Notebook: an antibody Fv against a PqqD family protein

The target is a PqqD family protein from Alphaproteobacteria, possibly one domain of it: MVERSVGPSATVVRNDEVLAAVVDGELVLMSVEQGLYFGLDPIGADIWRRMETAVRVSDLCACLVADYDGDPMQIERDVLDLLGRMADRKLVSVTE
Starting antibody, heavy and light variable domains: VH: QVQLVQSGPEVKKPGTSMKISCKASGFTLTSYRVQWVRQARGQRLEWIGWIRTKDGKTNYAQKFQERVTITRDMSTSTAYMELSSLRSEDTAVYYCAAFNLNYPQLFYWGQGTLVTVSS VL: DIQMTQSPSSLSASVGDRVTITCRASQSIGILLNWYQQKPGRAPKLLIYAVSNLQSGVPSRFSGSGSGTDFTLTISSLQPEDFATYYCQQIQGFSYTFGQGTKLEIK

Predicted complex (target, then binder):
């Protein structure tokens, strides 16, 4: 397996070939070419909005820690997990 | 003031080609797909093909694959559709439509271009 | 290509009526479905994108629902300006096929 890890030093930006629309109150991402669905809860939707322009993952995490009441380490783990799943589905572009 | 403006109507003889332009006014076609659709009198909308403006990748309906070419010029924010080997059955109004996938509310239709092919 | 089947092909209704138009895809298209209104001699107009999202300027009496293969456009209280032909279009994958249209007529 070739590792596609998304780490704190990476830069991410959302893929502009992904349909993003609200369905039943949730933001849903769908690759037009791949036909894959990916639902985002409110925090995931906020992360998606913050990737309109390229952003370093560590900066993204810092902003989320500042904006949400939660364990900084848990926030970082959750963000890295989400970004990894999004990168696997080509919903975001990652630059090391 | 944001709109797609298509070139004017054309009258063509069978066996010739036609080329329609579709220019973005008030915005640029930076991250859009532009599709082309036609409608003969009294008929349904018929999809012809699209172009992805970012890289120029195209896809055409099988019916048109051998006769259609869709292009774009990013410096003028204009898409083009050329249909060759025209037949009387190609008489229709031709529309372009541009849309953005990340922001699907950014969606615009051109006003339509009548192309008449008479024998 | 994905076939899109609209039902009904035509419909007569009165001002104030609730109207439902359906669109079925031959395979799943998820939420990749748009609805358009077209009046004679005019370009189509986007009403609803991604199944259920109203385009700016479209009255709230229009709504859309569905997912996968079965989709519905509803007009809750028909107005005189709503008499038109309605099309669905899928934008899944490479082809962007339309339904055959539903002509909504006054009676």
């Amino acid at each position: 397996m070739v590792e596609r890890s998304v780490g704190p030093s990476a830069t991410v930006v959302r893929n502009d070939e992904v349909l993003a629309a609200v369905v039943d109150g949730e933001l849903v991402l769908m690759s037009v070419e791949q036909g894959l669905y990916f639902g985002l809860d409110p925090i995931g939707a906020d992360i998606w909005r913050r990737m309109e322009t390229a952003v370093r993952v560590s900066d993204l995490c810092a902003c989320l820690v500042a904006d949400y009441d939660g364990d900084p380490m848990q926030i970082e783990r959750d963000v890295l997990d989400l970004l990894g799943r999004m990168a696997d589905r080509k919903l975001v572009s990652v630059t090391e | 003031q944001v709109q797609l403006v298509q070139s004017g109507p054309e009258v063509k003889k069978p066996g010739t080609s036609m080329k329609i332009s579709c220019k973005a006014s008030g915005f640029t076609l930076t991250s859009y797909r532009v599709q082309w659709v036609r409608q003969a009198r009294g008929q349904r909308l018929e999809w012809i093909g699209w172009i992805r403006t970012k890289d120029g990748k195209t896809n055409y309906a099988q019916k048109f694959q051998e006769r259609v070419t869709i292009t774009r010029d990013m410096s003028t924010s204009t898409a083009y559709m050329e249909l060759s080997s025209l037949r009387s059955e190609d008489t229709a109004v031709y529309y372009c439509a541009a849309f953005n996938l990340n922001y699907p509310q950014l969606f615009y239709w051109g006003q339509g271009t009548l192309v008449t092919v008479s024998s | 290509d994905i076939q899109m089947t609209q039902s009904p092909s035509s419909l007569s209704a009165s001002v104030g009526d609730r109207v439902t138009i359906t669109c079925r895809a031959s395979q799943s298209i998820g939420i990749l479905l748009n609805w358009y209104q077209q009046k004679p001699g005019r370009a189509p107009k986007l009403l609803i994108y991604a199944v259920s999202n109203l385009q700016s300027g479209v009255p709230s009496r229009f709504s859309g629902s569905g997912s996968g293969t079965d989709f519905t456009l509803t007009i809750s209280s028909l107005q005189p300006e709503d008499f038109a032909t309605y099309y669905c279009q899928q934008i899944q994958g490479f082809s962007y096929t339309f339904g055959q249209g539903t002509k909504l007529e006054i009676k």
Everything below, structures and outcomes alike, is a computed prediction; no binding has been measured in an assay.

1. The starting antibody is the first reference; residues are numbered sequentially along each chain. The variant carries three changes: heavy-chain Leu101→Phe, light-chain Leu32→Lys and light-chain Gly93→Ala. In the third heavy-chain loop, Leu101 rests against target Glu17, Leu19 and Val32, and its backbone pairs with that of target Ala20. Leu32, in the first light-chain loop, lies against target Leu19, Met30 and Val32. Gly93, in the third, only grazes Val32. The variant is predicted to improve binding and becomes the reference. Phe101 keeps Glu17, Leu19 and the Ala20 pairing but gives up Val32. Lys32 still covers Leu19 and Met30, and its side chain now hydrogen-bonds to the backbone of target Ser31 and Val32. Ala93 makes no steady contact. Those added hydrogen bonds may account for the gain, though the changes are not separated.

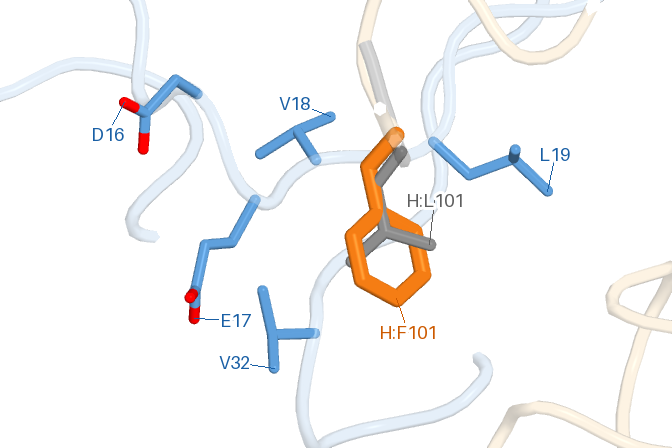
Heavy-chain Leu101→Phe, with the old side chain in gray, the new one in orange and target residues Asp16, Glu17, Val18, Leu19 and Val32 in blue. Each close-up shows one of several predicted models, with close polar atoms joined by dashes; only those that persist from model to model count as bonds in the text.

2. Two changes: heavy-chain Phe101→Leu, restoring the starting residue, and light-chain Lys32→Ile. Phe101 sits on target Glu17 and Leu19; Lys32 covers Leu19 and Met30 and bonds to the backbone of Ser31 and Val32. This variant scores far below the reference in the predictions, and the reference stays. The model gives no dependable placement, so new contacts cannot be read. Isoleucine's side chain cannot form hydrogen bonds, which may matter here; Leu101 was already present in the starting design's confident model.

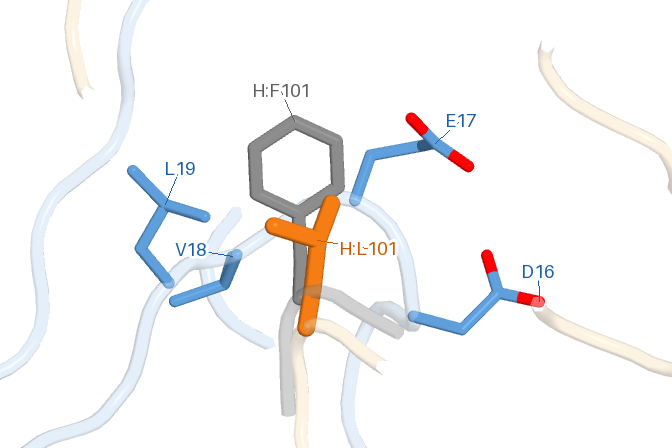
Heavy-chain Phe101→Leu beside target Asp16, Glu17, Val18 and Leu19.

3. The next variant combines heavy-chain Asn102→Asp, light-chain Lys32→Leu and light-chain Gln92→Gly. Asn102, in the third heavy-chain loop, is richly bonded: its side chain reaches target Arg14 and the backbone of Asn15 and Val18, its own backbone pairs with Val18, and it lies against Asp16. Lys32 has the contacts described above, while Gln92, in the third light-chain loop, lightly touches the stretch from Met30 to Gly35. Binding is predicted to be severely impaired, so the reference is unchanged. No trustworthy pose emerges. A likely contributor is repulsion between the new Asp102 and the target's acidic Asp16.

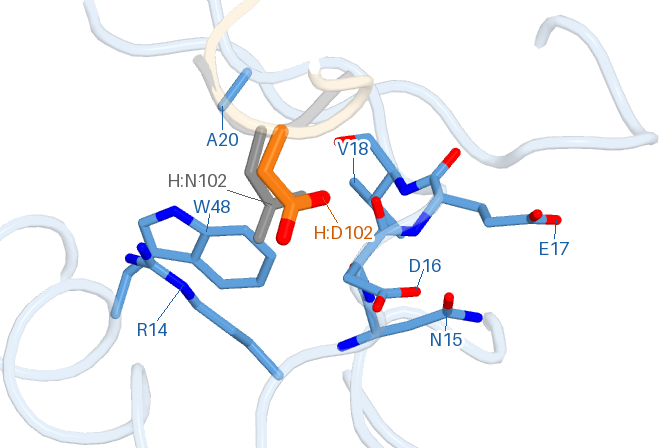
Heavy-chain Asn102→Asp, laid onto the earlier design's pose, near target Arg14, Asn15, Asp16, Glu17, Val18, Ala20 and Trp48.

4. Here heavy-chain Arg52→Lys and Tyr103→Ile are joined by light-chain Gly30→Asp. Arg52, in the second heavy-chain loop, packs against target Glu17 and forms a salt bridge with it. Tyr103, in the third, hydrogen-bonds to target Arg14 and Glu52 and lies on Arg14. Gly30, in the first light-chain loop, makes only slight contact with Met30. Predicted binding falls far below that of the reference, which is kept. The interface is not modelled with confidence. Isoleucine cannot replace tyrosine's hydrogen bonds to Arg14 and Glu52, a plausible part of the loss.

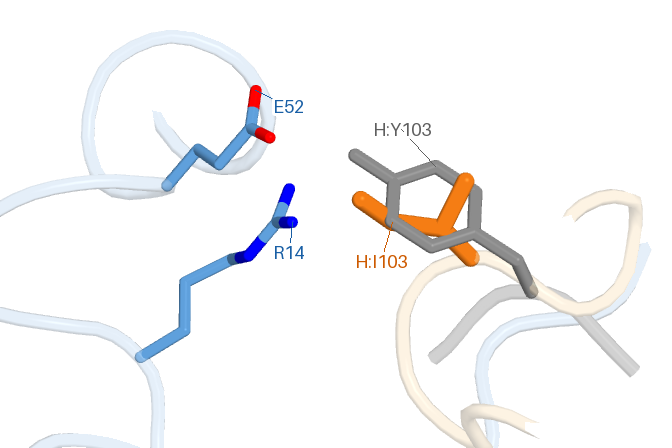
Heavy-chain Tyr103→Ile near target Arg14 and Glu52.

5. Three changes again: heavy-chain Tyr103→Gly, light-chain Ser52→Asn and light-chain Phe94→Tyr. Tyr103 bridges target Arg14 and Glu52 as before. Ser52, in the second light-chain loop, grazes Val22, and Phe94, in the third, packs against Glu33. The variant is predicted to impair binding by a large margin and is not carried forward. Its contacts remain unresolved. Glycine has no side chain with which to reach Arg14 or Glu52, so an empty position 103 is one likely weakness.

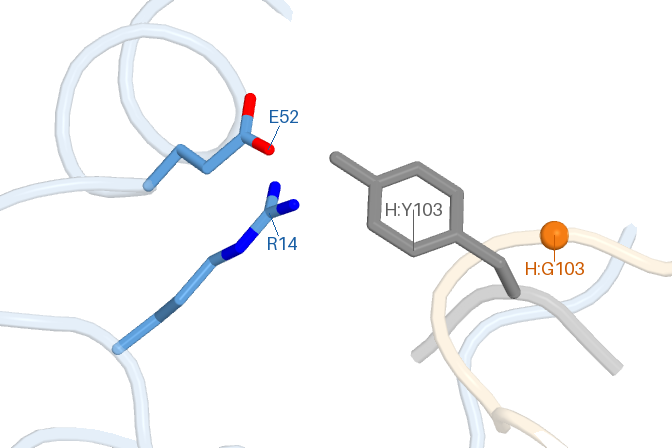
Heavy-chain Tyr103→Gly, laid onto the earlier design's pose, with target Arg14 and Glu52.

6. This variant pairs heavy-chain Arg33→Ala with heavy-chain Lys54→Arg. In the first loop, Arg33 forms a salt bridge with target Glu17; in the second, Lys54 forms one with Asp16. Far below the reference is where the pair scores in the predictions, and the reference holds. No reliable new contacts are available. Arg54 retains the positive charge, whereas alanine leaves little side chain to meet Glu17; that may be the more damaging half, though the pair does not prove it.

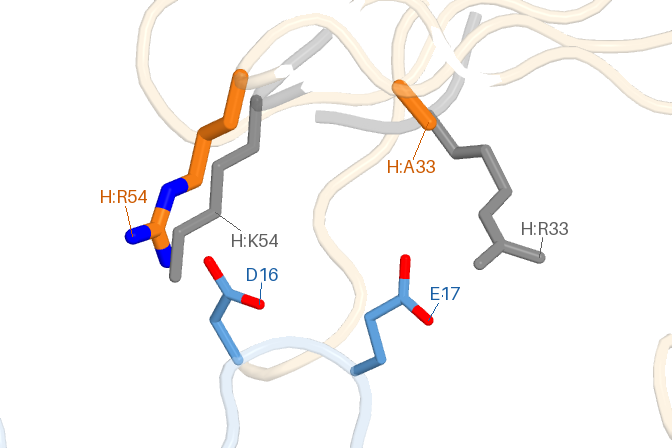
Heavy-chain Lys54→Arg and Arg33→Ala, laid onto the earlier design's pose, facing target Asp16 and Glu17.

7. Tyrosine enters twice, as heavy-chain Arg33→Tyr and Phe101→Tyr. Arg33 holds its salt bridge with target Glu17, while Phe101 packs on Glu17 and Leu19 and pairs through its backbone with Ala20. The outcome is a large predicted loss of binding, leaving the reference in place. The modelled pose is too uncertain to interpret. At 101, tyrosine adds a polar hydroxyl to a ring that had lain against greasy Leu19, which could be unfavorable.

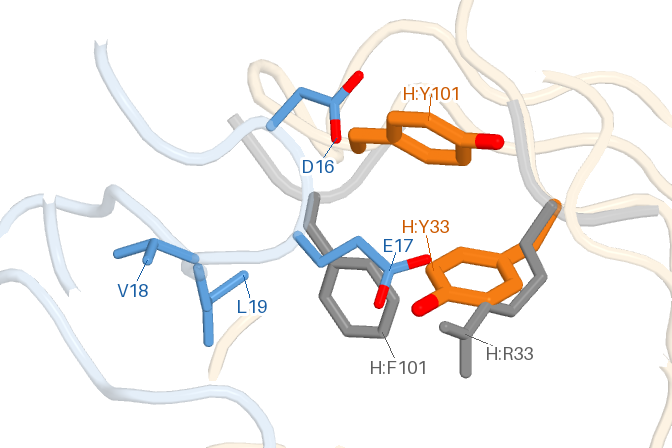
Heavy-chain Phe101→Tyr and Arg33→Tyr, laid onto the earlier design's pose, near target Asp16, Glu17, Val18 and Leu19.

8. Heavy-chain Asn102→Pro comes with light-chain Asn53→His and Phe94→Leu. Asn102 provides the bonds to target Arg14, Asn15 and Val18 already described. Asn53, in the second light-chain loop, uses its side chain to hydrogen-bond to the backbone of Val22; Phe94 lies against Glu33. Predicted binding is far worse, and the reference remains. Where the new residues settle is unclear. Proline lacks the side-chain amide that served Asn102 so widely, a probable reason for some of the damage.

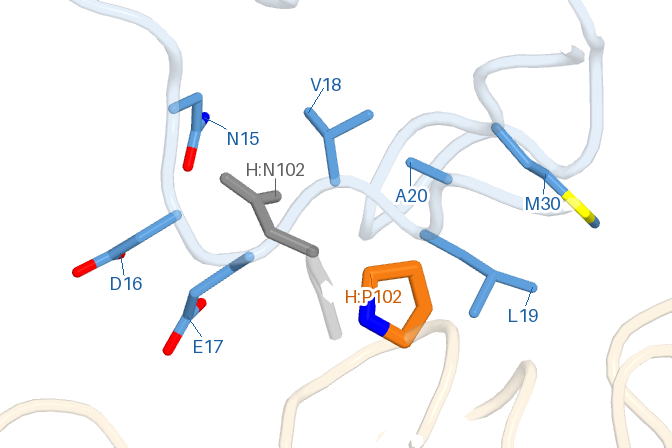
Heavy-chain Asn102→Pro, laid onto the earlier design's pose, near target Asn15, Asp16, Glu17, Val18, Leu19, Ala20 and Met30.

9. The changes are heavy-chain Tyr103→Lys, light-chain Ile31→Pro and light-chain Asn53→Tyr. Tyr103 contacts target Arg14 and Glu52; Ile31, in the first light-chain loop, packs on Leu19 and Val23; Asn53 bonds to the backbone of Val22. In the predictions this variant scores far below the reference and is set aside. It yields no firm set of contacts. Lys103 would bring positive charge toward the target's own Arg14, so repulsion may contribute.

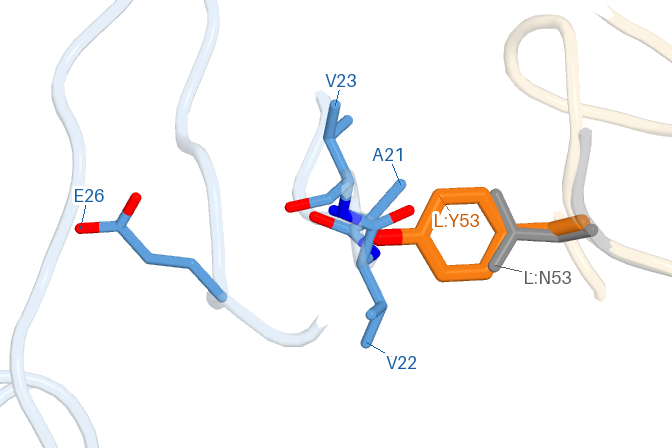
Light-chain Asn53→Tyr, laid onto the earlier design's pose, near target Ala21, Val22, Val23 and Glu26.

10. Three aromatic residues arrive together: heavy-chain Arg52→Tyr, heavy-chain Tyr103→Trp and light-chain Lys32→Phe. They replace the salt bridge from Arg52 to target Glu17, the Tyr103 contacts with Arg14 and Glu52, and the Lys32 contacts with Leu19, Met30, Ser31 and Val32. Binding is predicted to suffer greatly; the reference does not change. Again the model offers no settled interface. Phe32 could still cover greasy surface, but its side chain cannot form the hydrogen bonds that lysine made, a possible cause.

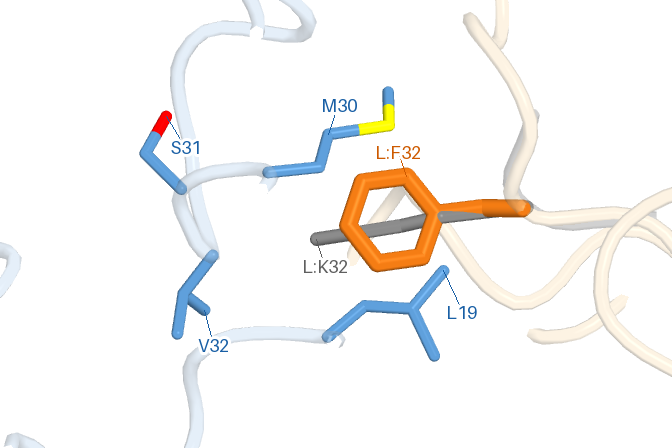
Light-chain Lys32→Phe, laid onto the earlier design's pose, near target Leu19, Met30, Ser31 and Val32.

11. Heavy-chain Ser31→Glu and Phe101→His are tried together. Ser31, in the first loop, has only a slight contact with target Asp16; Phe101 packs on Glu17 and Leu19 and keeps its backbone pairing with Ala20. The pair is predicted to impair binding heavily, and the reference stands. No new contact can be stated with confidence. Glu31 puts a negative charge near acidic Asp16, so repulsion is a reasonable suspicion.

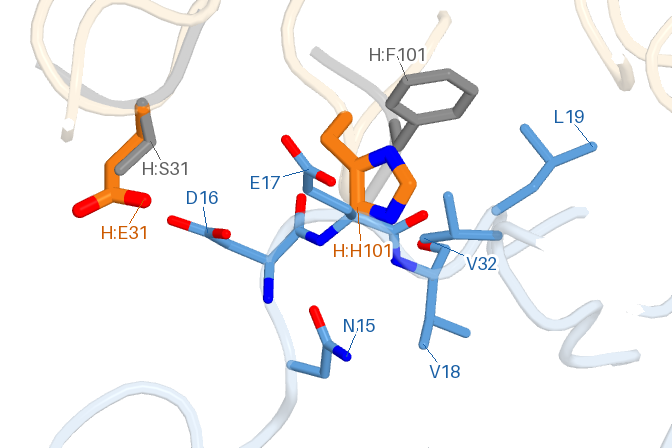
Heavy-chain Phe101→His and Ser31→Glu, laid onto the earlier design's pose, near target Asn15, Asp16, Glu17, Val18, Leu19 and Val32.

12. The changes are heavy-chain Arg33→Phe and light-chain Gln92→His. Arg33 forms the salt bridge with target Glu17, and Gln92 loosely touches residues from Met30 to Gly35. This variant scores far above the reference in the predictions and replaces it. Phe33 packs on Asp16 and Glu17; His92 keeps slight contacts with Val32 and Gly35. Around them, Arg52 trades its packing on Glu17 for an added salt bridge with Asp16, Lys57 gains one with Glu17, and Phe101 shifts from Leu19 toward Asp16. Asn102 no longer packs on Asp16. Phe33 may leave the acidic pair freer to engage neighboring positive charges, but the two changes are not isolated.

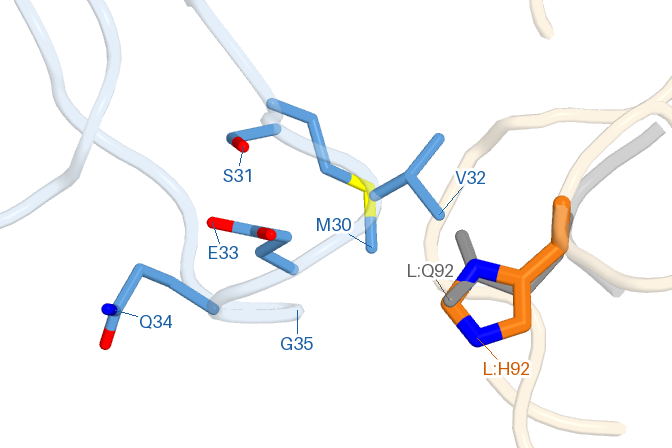
Light-chain Gln92→His near target Met30, Ser31, Val32, Glu33, Gln34 and Gly35.

13. Both changes fall in the second light-chain loop: Ser52→Asn and Asn53→Trp. Ser52 barely meets target Val22, whereas the Asn53 side chain hydrogen-bonds to that residue's backbone. Compared with the new reference, predicted binding is much poorer, and the variant is dropped. Its pose is not dependable. Tryptophan is far bulkier than asparagine and lacks its amide, which may cost the Val22 bond.

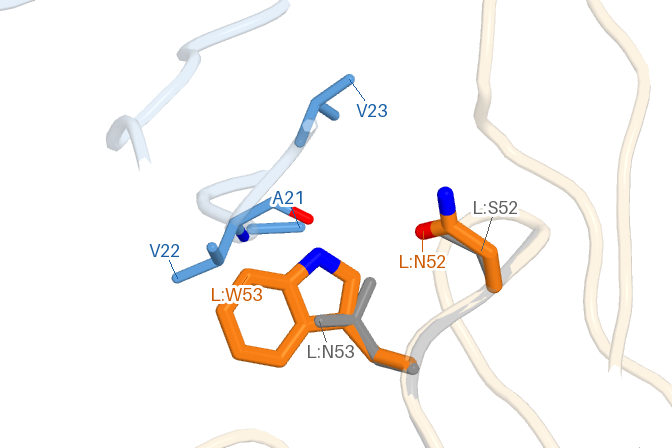
Light-chain Asn53→Trp and Ser52→Asn, laid onto the earlier design's pose, near target Ala21, Val22 and Val23.

14. This variant has heavy-chain Phe33→Trp, heavy-chain Asn102→Tyr and light-chain Ala50→Pro. Phe33 packs on target Asp16 and Glu17; the Asn102 side chain bonds to Arg14 and to the backbone of Asn15 and Val18; Ala50 lightly touches Leu19 and Ala21. A large drop in binding is predicted, so the reference is retained. The new arrangement cannot be resolved. Tyr102 is larger and has no amide, making it a doubtful substitute for asparagine's several bonds.

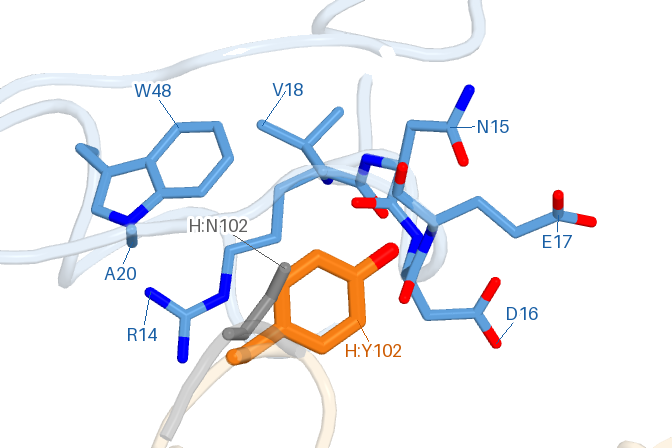
Heavy-chain Asn102→Tyr, laid onto the earlier design's pose, near target Arg14, Asn15, Asp16, Glu17, Val18, Ala20 and Trp48.

15. Heavy-chain Arg52→Lys returns, now with light-chain Phe94→Ser and Ser95→Pro. Arg52 forms salt bridges with target Asp16 and Glu17; neither light-chain residue has a steady contact in this reference. The variant is predicted to improve binding and becomes the reference. Lys52 packs on Asp16 and keeps that salt bridge but loses the one to Glu17. Ser94 and Pro95 remain without steady contacts. The contacts do not explain the gain.

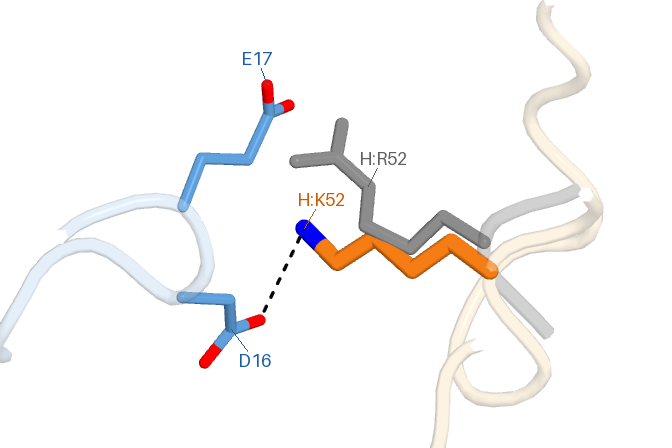
Heavy-chain Arg52→Lys near target Asp16 and Glu17.

The last variant is the overall best, and it is predicted to bind far better than the starting antibody.
Final design, heavy and light variable domains: VH: QVQLVQSGPEVKKPGTSMKISCKASGFTLTSYFVQWVRQARGQRLEWIGWIKTKDGKTNYAQKFQERVTITRDMSTSTAYMELSSLRSEDTAVYYCAAFNFNYPQLFYWGQGTLVTVSS VL: DIQMTQSPSSLSASVGDRVTITCRASQSIGIKLNWYQQKPGRAPKLLIYAVSNLQSGVPSRFSGSGSGTDFTLTISSLQPEDFATYYCQQIHASPYTFGQGTKLEIK

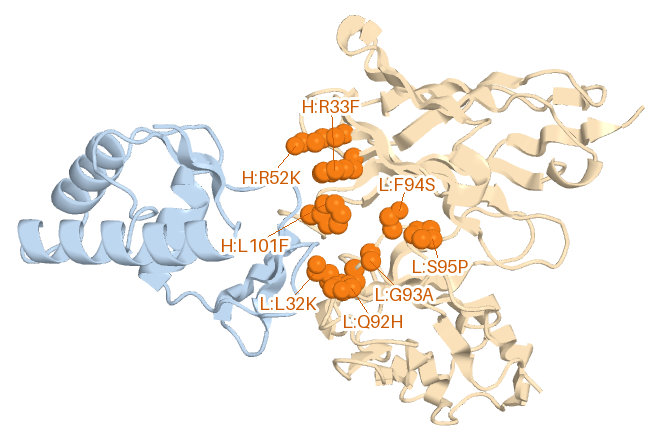
The whole final complex, with the target in pale blue, the antibody in pale orange and side chains that differ from the start as orange spheres.

What the predictions favor is a heavy chain suited to the target's acidic Asp16 and Glu17. Positive side chains fit at 52, 54 and 57, with lysine at all three in the final design. Aromatic Phe33 and Phe101 pack beside them, as does Trp50, which was never varied. Not every aromatic is equivalent: tyrosine at either 33 or 101, and tryptophan at 33, appeared only in poorly scoring combinations.

Asn102 and Tyr103 supply polar contacts to Arg14, Asn15, Val18 and Glu52. Every replacement tried at these two positions accompanied a large predicted loss, though always alongside other changes. On the light chain, Ile31 covers Leu19, Met30 and Tyr37, Lys32 combines greasy contact with hydrogen bonds, and Asn53 holds the Val22 backbone. These three are best kept, again with the caution that their replacements were never tested alone.

Added negative charge near Asp16 looks unwise, as does a bulky residue at light-chain 53. Light-chain 92 to 95 makes few firm contacts and seems more permissive, but changes there also occurred in poorly scoring combinations, so that freedom is tentative.